# Designing a minibinder for a Methylophilaceae transmembrane protein

Target sequence: MLLAWLGFACLLLISQISHAAASDDIARGKQVAQIVYGIVSYTRWPAPFPELQLCITGDTRYADALMAGAPNPMHPRITVRQLALHTPEAVAQCQIAYLGTMENGERESLLAQLIGQPVLIISEPPPSCSAGGMFCLLFREDNVYFEVNLDTIARSGLRVHPNVLQLGKRKASP

Starting binder: DEEEEELAKKSVEELIQLLIDRGYLDPDWAKGPVRIVIPPSSKDLSEKELRRALVSLFGAALGKYGDPFAADQ

Here is the predicted structure of the unmutated complex.
Amino acid sequence: MLLAWLGFACLLLISQISHAAASDDIARGKQVAQIVYGIVSYTRWPAPFPELQLCITGDTRYADALMAGAPNPMHPRITVRQLALHTPEAVAQCQIAYLGTMENGERESLLAQLIGQPVLIISEPPPSCSAGGMFCLLFREDNVYFEVNLDTIARSGLRVHPNVLQLGKRKASP
Amino acid sequence: DEEEEELAKKSVEELIQLLIDRGYLDPDWAKGPVRIVIPPSSKDLSEKELRRALVSLFGAALGKYGDPFAADQ
């Protein structure tokens, strides 16, 4: 009787944890969108584009608010698309690549197409920016931060304003 | 070009300090919300790569001559 009651209480606790995780995912998704569009606003491409293609690929956890579009009008306009991983050449044609998790072989193949190209790479963890990429998201408590791999960015031909280094601070301010 | 040559003579520490002096980076940047990643390699190669990246990417903002994005608008 006691063991059955403890098992029933564990099931209730698992339910509560699932609700909290979904609520945290929504709030974090909004923060991710703010950070991603902030990074884009500080980035310049070597060629003019009438609009920017933001391509989401891999298994993402926090991309829903990003899919809804920029919170304010941006110039150039940003079009958000979701692409499958099976054609990494298609992602390489985008101006911004937002990467979810993927198998190591798929990640290596995709990065081989993107590194050296003027594609702004922003990744959900894992992995960290030590394994490649440009801006790699970090989640600490209630905040979204990021690592910056300057060598990868410099090889891309993108120009990034150093104010990008302050984005995490503005979120911590209120 | 001449600003890039002068910046290229600076050490990584001097370039980081210049970012701090210009208000782009906090003095406690290693503990802050943004972390700069230096790929693992020999110490000489890593420092040269970071120096090259800082000058190439932020050189105009680290110079004396204004907004690095003004020419692109």

All structures and binding effects described here are computed predictions, not measurements.

## Step 1

Do the binder swaps P33F, A53V, S56T and F69I damage binding?

Result: They do; predicted binding suffers. No reliable pose emerges. In the incumbent (the best design so far), Pro33 rests against target Tyr145, Gly168 and Lys169, while Phe69 lies among target Tyr42, Arg44 and residues 159–161. Replacing either ring may spoil the fit.

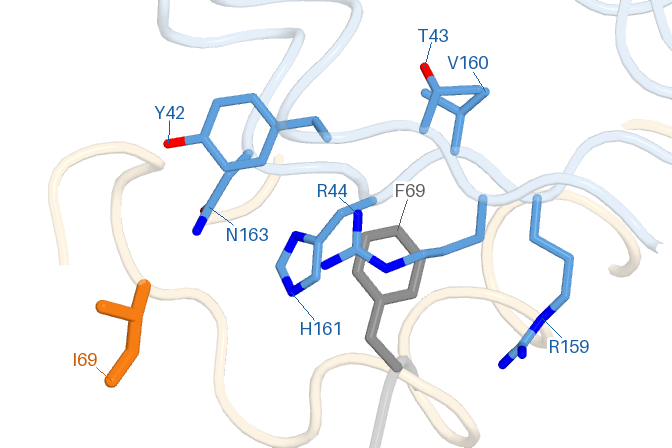
F69I overlaid on the earlier pose near target Tyr42, Arg44 and His161, with the old side chain gray, the new orange and target residues blue. These views use one predicted model apiece and draw its polar contacts as dashes; the text follows the consensus of the predictions, so the two can differ.

## Step 2

What verdict would you give P33A, V37A, R52Q and A53K?

Result: Unfavourable; predicted binding goes down. The placement is uncertain. Alanine offers less surface where binder Pro33 and Val37 meet the target, and A53K puts a charge beside the target's greasy Leu150. Any of these could hurt.

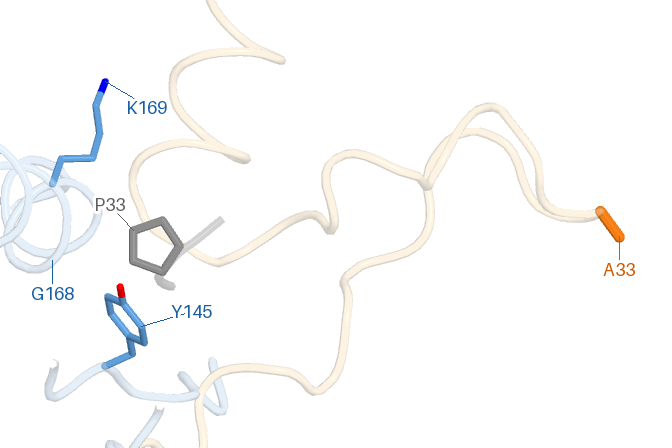
P33A overlaid on the earlier pose near target Tyr145, Gly168 and Lys169.

## Step 3

Do L19I, G23K, Y24I and D26E make the association less stable?

Result: Yes, it is predicted to be less stable. No dependable pose forms. Binder Tyr24 normally leans on target residues 161–163, and Asp26 pairs with target Lys169. Reshaping this loop may disturb both.

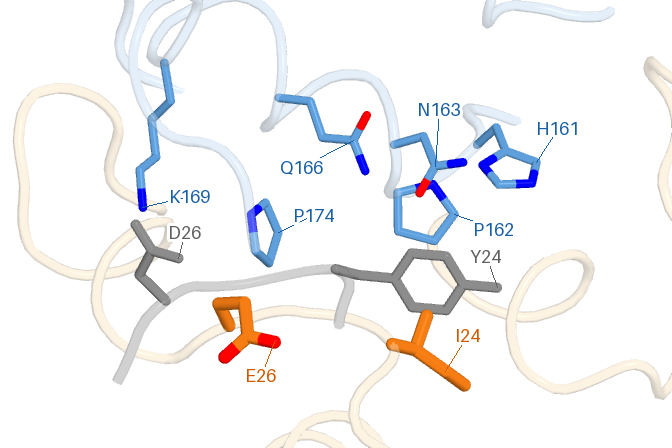
Y24I and D26E near target Pro162, Asn163 and Lys169.

## Step 4

Do S56A and F58L harm binding?

Result: They don't; predicted binding improves, and this becomes the incumbent. Binder position 58 gives up its packing on target Leu150, residues 160–162 and Leu165. However, binder Leu57 trades target Ile153 for Leu150 and Pro162, and binder Ala61 reaches target His161. The smaller side chain may let the helix settle differently, though neither swap is tested alone.

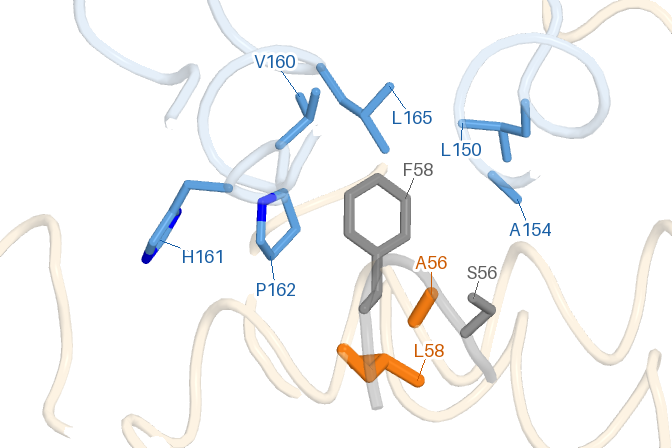
F58L and S56A near target Leu150, Ala154 and Pro162.

## Step 5

How would you judge Y24H, V37S, L57I and D72E?

Result: Very unfavourable; predicted binding drops sharply. The model finds no convincing pose. Binder Val37 sits against target Cys129, Ser130 and strand residues 147–149, and small, polar serine may cover them poorly. The contacts of binder Tyr24 and Leu57 are also at stake.

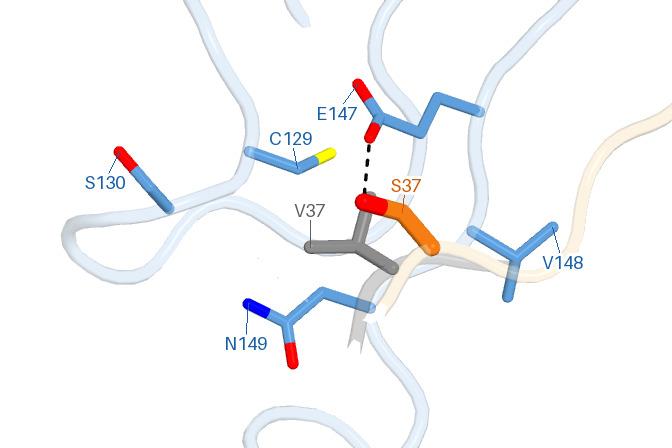
V37S near target Cys129, Glu147 and Val148.

## Step 6

Do Y24K, I36T, F69Y and D72A destabilize the complex?

Result: Yes, the modelled complex is far less stable. Its pose is unreliable. I36T puts a hydroxyl where the binder's strand meets target Leu150, and Y24K removes an aromatic contact. Both are plausible costs.

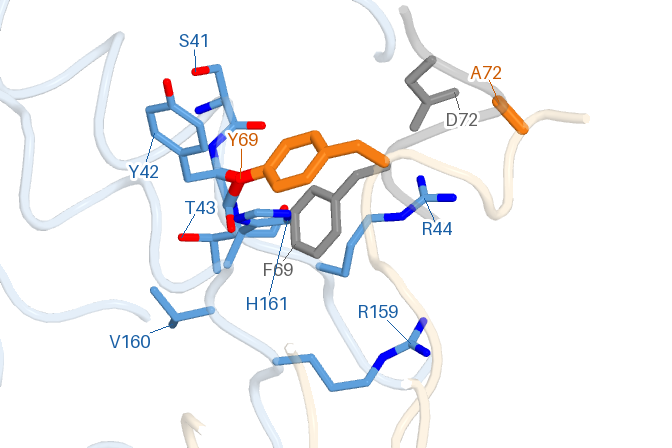
F69Y and D72A near target Tyr42, Arg44 and His161.

## Step 7

Do L18V, E49R, L57F and D72L damage binding?

Result: They don't; predicted binding improves greatly, giving a new incumbent. Binder Phe57 keeps leucine's contacts with target Leu150 and Pro162 and adds Val160, His161, Val164 and Leu165, a largely nonpolar patch suited to a broad ring. E49R turns a like-charge encounter with target Asp151 into a salt bridge, despite nearby target Arg155. Both probably help, while binder Val18 and Leu72 make no lasting contact.

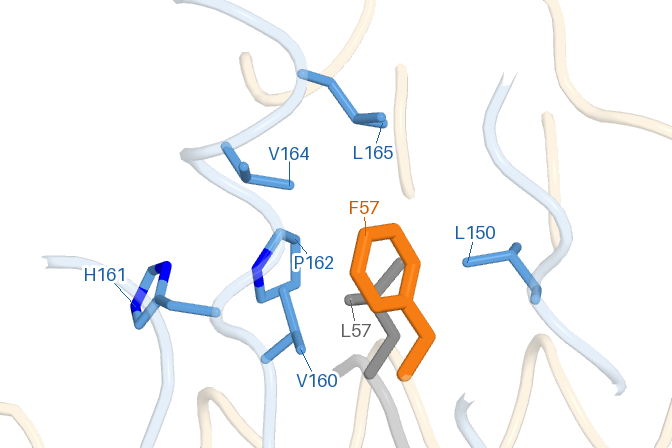
L57F among target Leu150, Val160, Pro162 and Leu165.

## Step 8

What is your verdict on L25Q, L58F, A61G and L72R?

Result: Strongly unfavourable; predicted binding falls steeply. Polar Gln25 abandons target Leu165, Gly61 only grazes target His161 and Pro162, and binder Asp26 loses its salt bridge. The restored Phe58 merely brushes target Pro162, perhaps because binder Phe57 now occupies its old site.

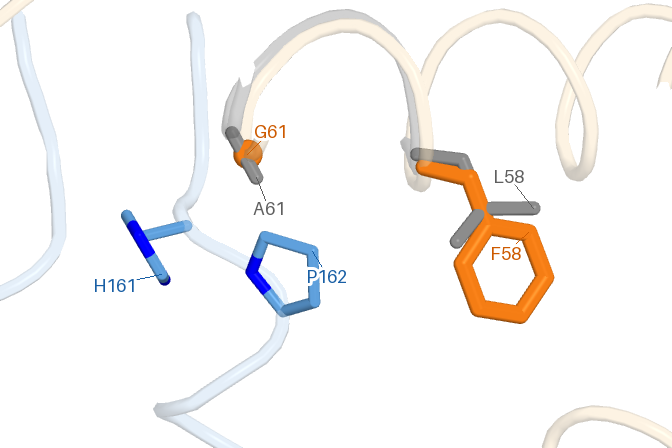
A61G and L58F beside target His161 and Pro162.

## Step 9

Do L19Q, P40F, R49Q and L54F loosen the association?

Result: Yes, the predicted association is much weaker. No trustworthy pose appears. Neutral Gln49 cannot form a salt bridge with target Asp151, and a ring replacing binder Leu54 may crowd target Leu150.

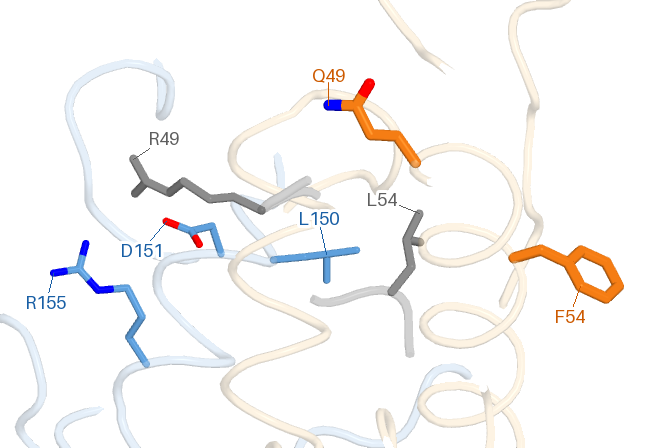
L54F and R49Q overlaid on the earlier pose near target Leu150, Asp151 and Arg155.

## Step 10

Do P33I, L54F, A56R and F57L impair binding?

Result: They do; predicted binding suffers badly. The binder cannot be placed with confidence. F57L removes the ring spanning the target's nonpolar patch, and a ring at binder position 54 evidently does not rescue this combination.

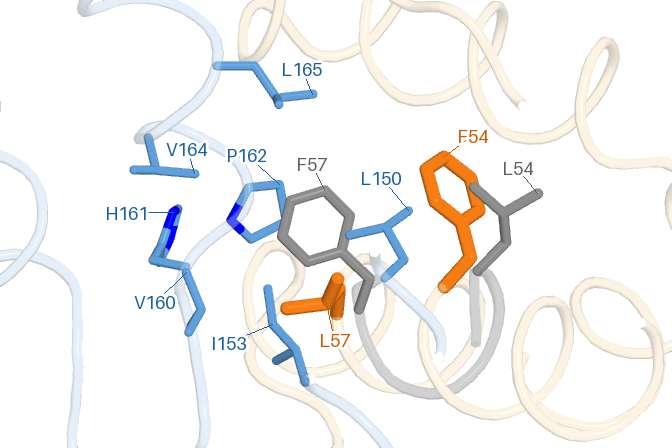
F57L and L54F overlaid on the earlier pose near target Leu150, Val160 and Leu165.

## Step 11

How would you rate R35L, A53L, L58M and F69A?

Result: Very unfavourable; predicted binding goes far down. Binder Leu35 keeps the backbone hydrogen bonds to target Phe146 and Val148. Leu53 reaches target Asp151, possibly displacing binder Arg49, which stops packing there. Binder Phe69 has no stable contact in this incumbent, and these small changes hardly explain so large a loss.

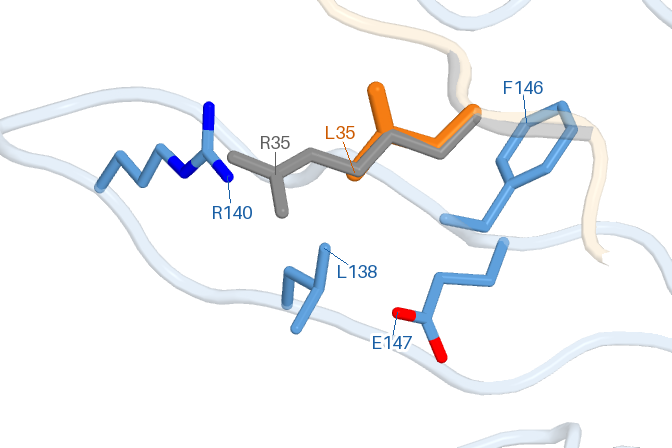
R35L near target Arg140, Phe146 and Glu147.

## Step 12

Do D44E and Y65D make the complex less stable?

Result: No, predicted stability is about the same, so the incumbent stays. Binder Asp65 gains a salt bridge with target Arg159, while binder position 44 stays clear of the target. An exposed ion pair competes with water, which may explain the lack of benefit.

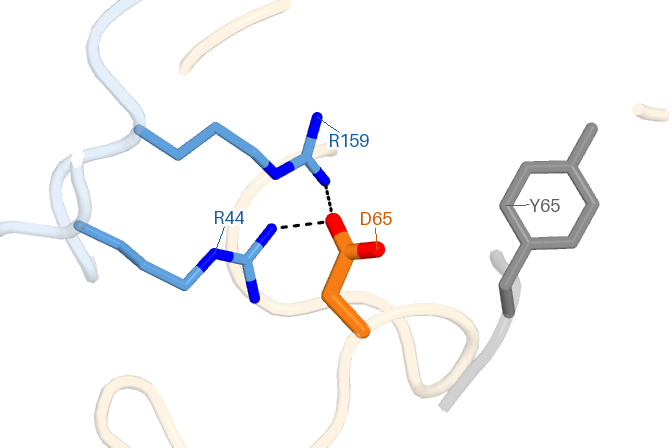
Y65D near target Arg44 and Arg159, with the old binder overlaid on the new pose.

## Step 13

Do R35L, F57M, L58M and F69E hurt binding?

Result: They do; predicted binding suffers heavily. The pose moves, and binder Met57 retains target Val160, Pro162 and Leu165 but loses Leu150, His161 and Val164. A flexible chain seems to fill this patch less well than a ring.

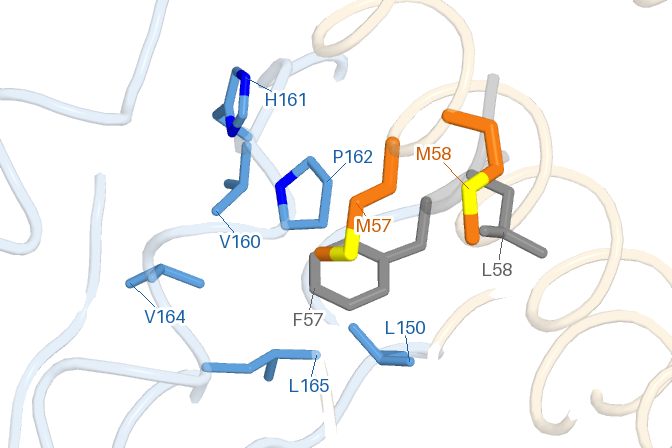
F57M and L58M near target Leu150, Pro162 and Leu165.

## Step 14

What verdict do Y24M, V34M, A53L and F57M deserve?

Result: Strongly unfavourable; predicted binding plunges. The pose is unresolved. The binder loses two aromatic contacts, and methionine may be too long where binder Val34 fits against target Phe146 and Leu165.

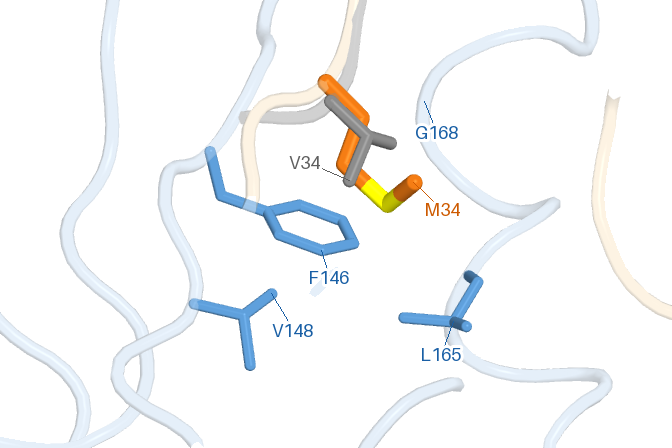
V34M near target Phe146, Leu165 and Gly168.

## Step 15

Do L45E, E47R, K48D and A71D weaken the association?

Result: No, the predicted association becomes more stable, and this is the new incumbent. Binder Asp71 forms a salt bridge with target Arg44, perhaps steadying the binder's tail. Binder Leu50 also reaches target Leu150, and binder Val34 meets target Gly168. The other three swaps make no regular contact but could help indirectly.

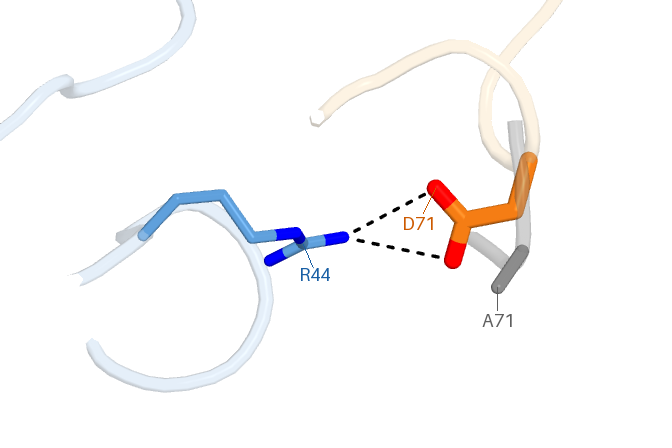
A71D beside target Arg44.

## Step 16

Do Y24K, R49Q, A60G and F69V damage binding?

Result: They do; predicted binding suffers greatly. Binder Lys24 hydrogen-bonds to target Asn163 but leaves Pro162. Gln49 trades the salt bridge with target Asp151 for a hydrogen bond to Arg155. Binder Phe69, nestled in this incumbent among target residues 42–44 and 159–161, becomes a valine that only skims Tyr42. The new hydrogen bonds apparently cannot repay these losses.

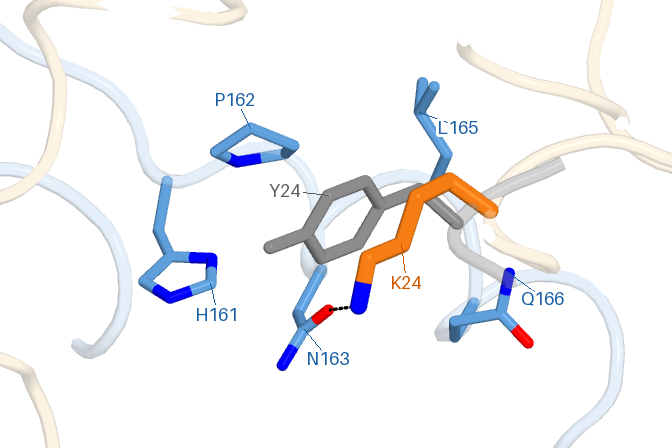
Y24K near target Pro162, Asn163 and Gln166.

## Step 17

How would you assess Y24H, L58R, F69Y and D71E?

Result: Very unfavourable; predicted binding falls sharply. No credible pose results. L58R may bury a charge near target Pro162, and even the conservative swaps alter binder side chains that already touch the target. No single cause stands out.

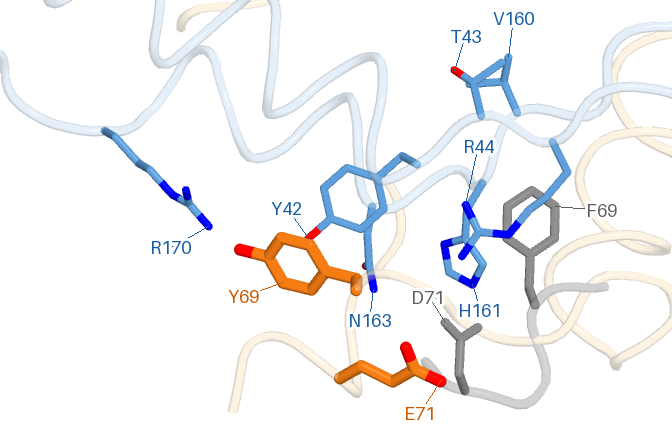
F69Y and D71E overlaid on the earlier pose near target Tyr42, Arg44 and His161.

## Step 18

Do A53M, F57Q, P68L and F69Y destabilize the association?

Result: Yes, it is predicted to be far less stable. Binder Met53 gains target Ile153 and Ala154, but polar Gln57 keeps only target Val160. Tyr69 loses target Arg159 and Val160, and Leu68 lacks proline's backbone hydrogen bond to target Arg44. The pose shifts, and binder Pro33 loses its backbone pairing with target Phe146.

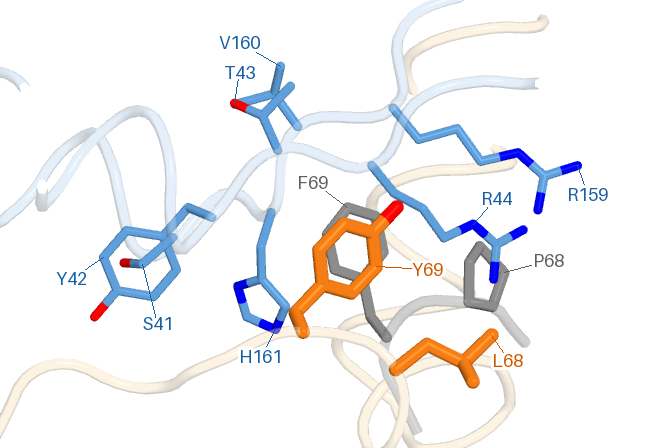
F69Y and P68L near target Tyr42, Arg44 and Arg159.

## What this target wants

The best design comes from step 15 and carries the swaps of steps 4, 7 and 15. It is predicted to bind far better than the start, with a confidently modelled interface.

Final binder: DEEEEELAKKSVEELIQVLIDRGYLDPDWAKGPVRIVIPPSSKDESRDRLRRALVAFLGAALGKYGDPFADLQ

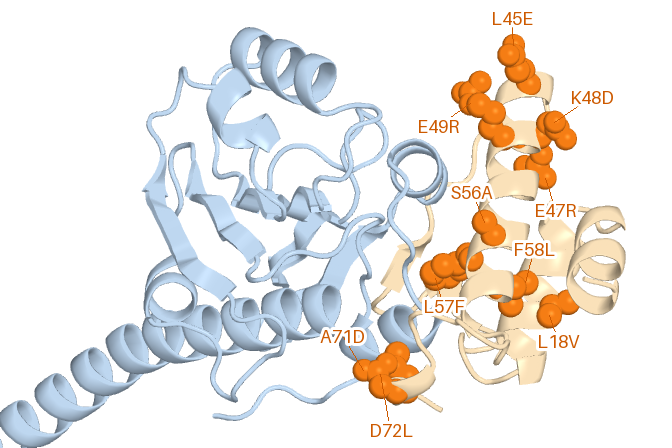
The final complex, with the target pale blue, the binder pale orange and side chains that differ from the start as orange spheres.

The predictions favor a binder whose residues 33–37 pair backbone to backbone with target Phe146 and Val148, keeping Pro33, Val34, Ile36 and Val37 for packing. Beside this strand, binder Phe57 spans the target's nonpolar patch from Leu150 to Leu165, with leucine at 58. Binder Leu50, Ala53 and Leu54 surround target Leu150, and binder Ala61 meets target His161 and Pro162.

At the edges, they favor binder Tyr24 against target Pro162 and Asn163, binder Leu25 against target Leu165, and binder Phe69 between target Tyr42 and His161. Complementary charges complete the interface: binder Asp26, Arg49 and Asp71 pair with target Lys169, Asp151 and Arg44, respectively. An extra salt bridge to target Arg159 brings no clear predicted gain.

The predictions argue against replacing the binder's rings at 24, 33, 57 and 69, putting polar groups on its nonpolar contacts, or enlarging its residues 53 and 54. Because swaps always come in groups, each single-position preference remains an inference.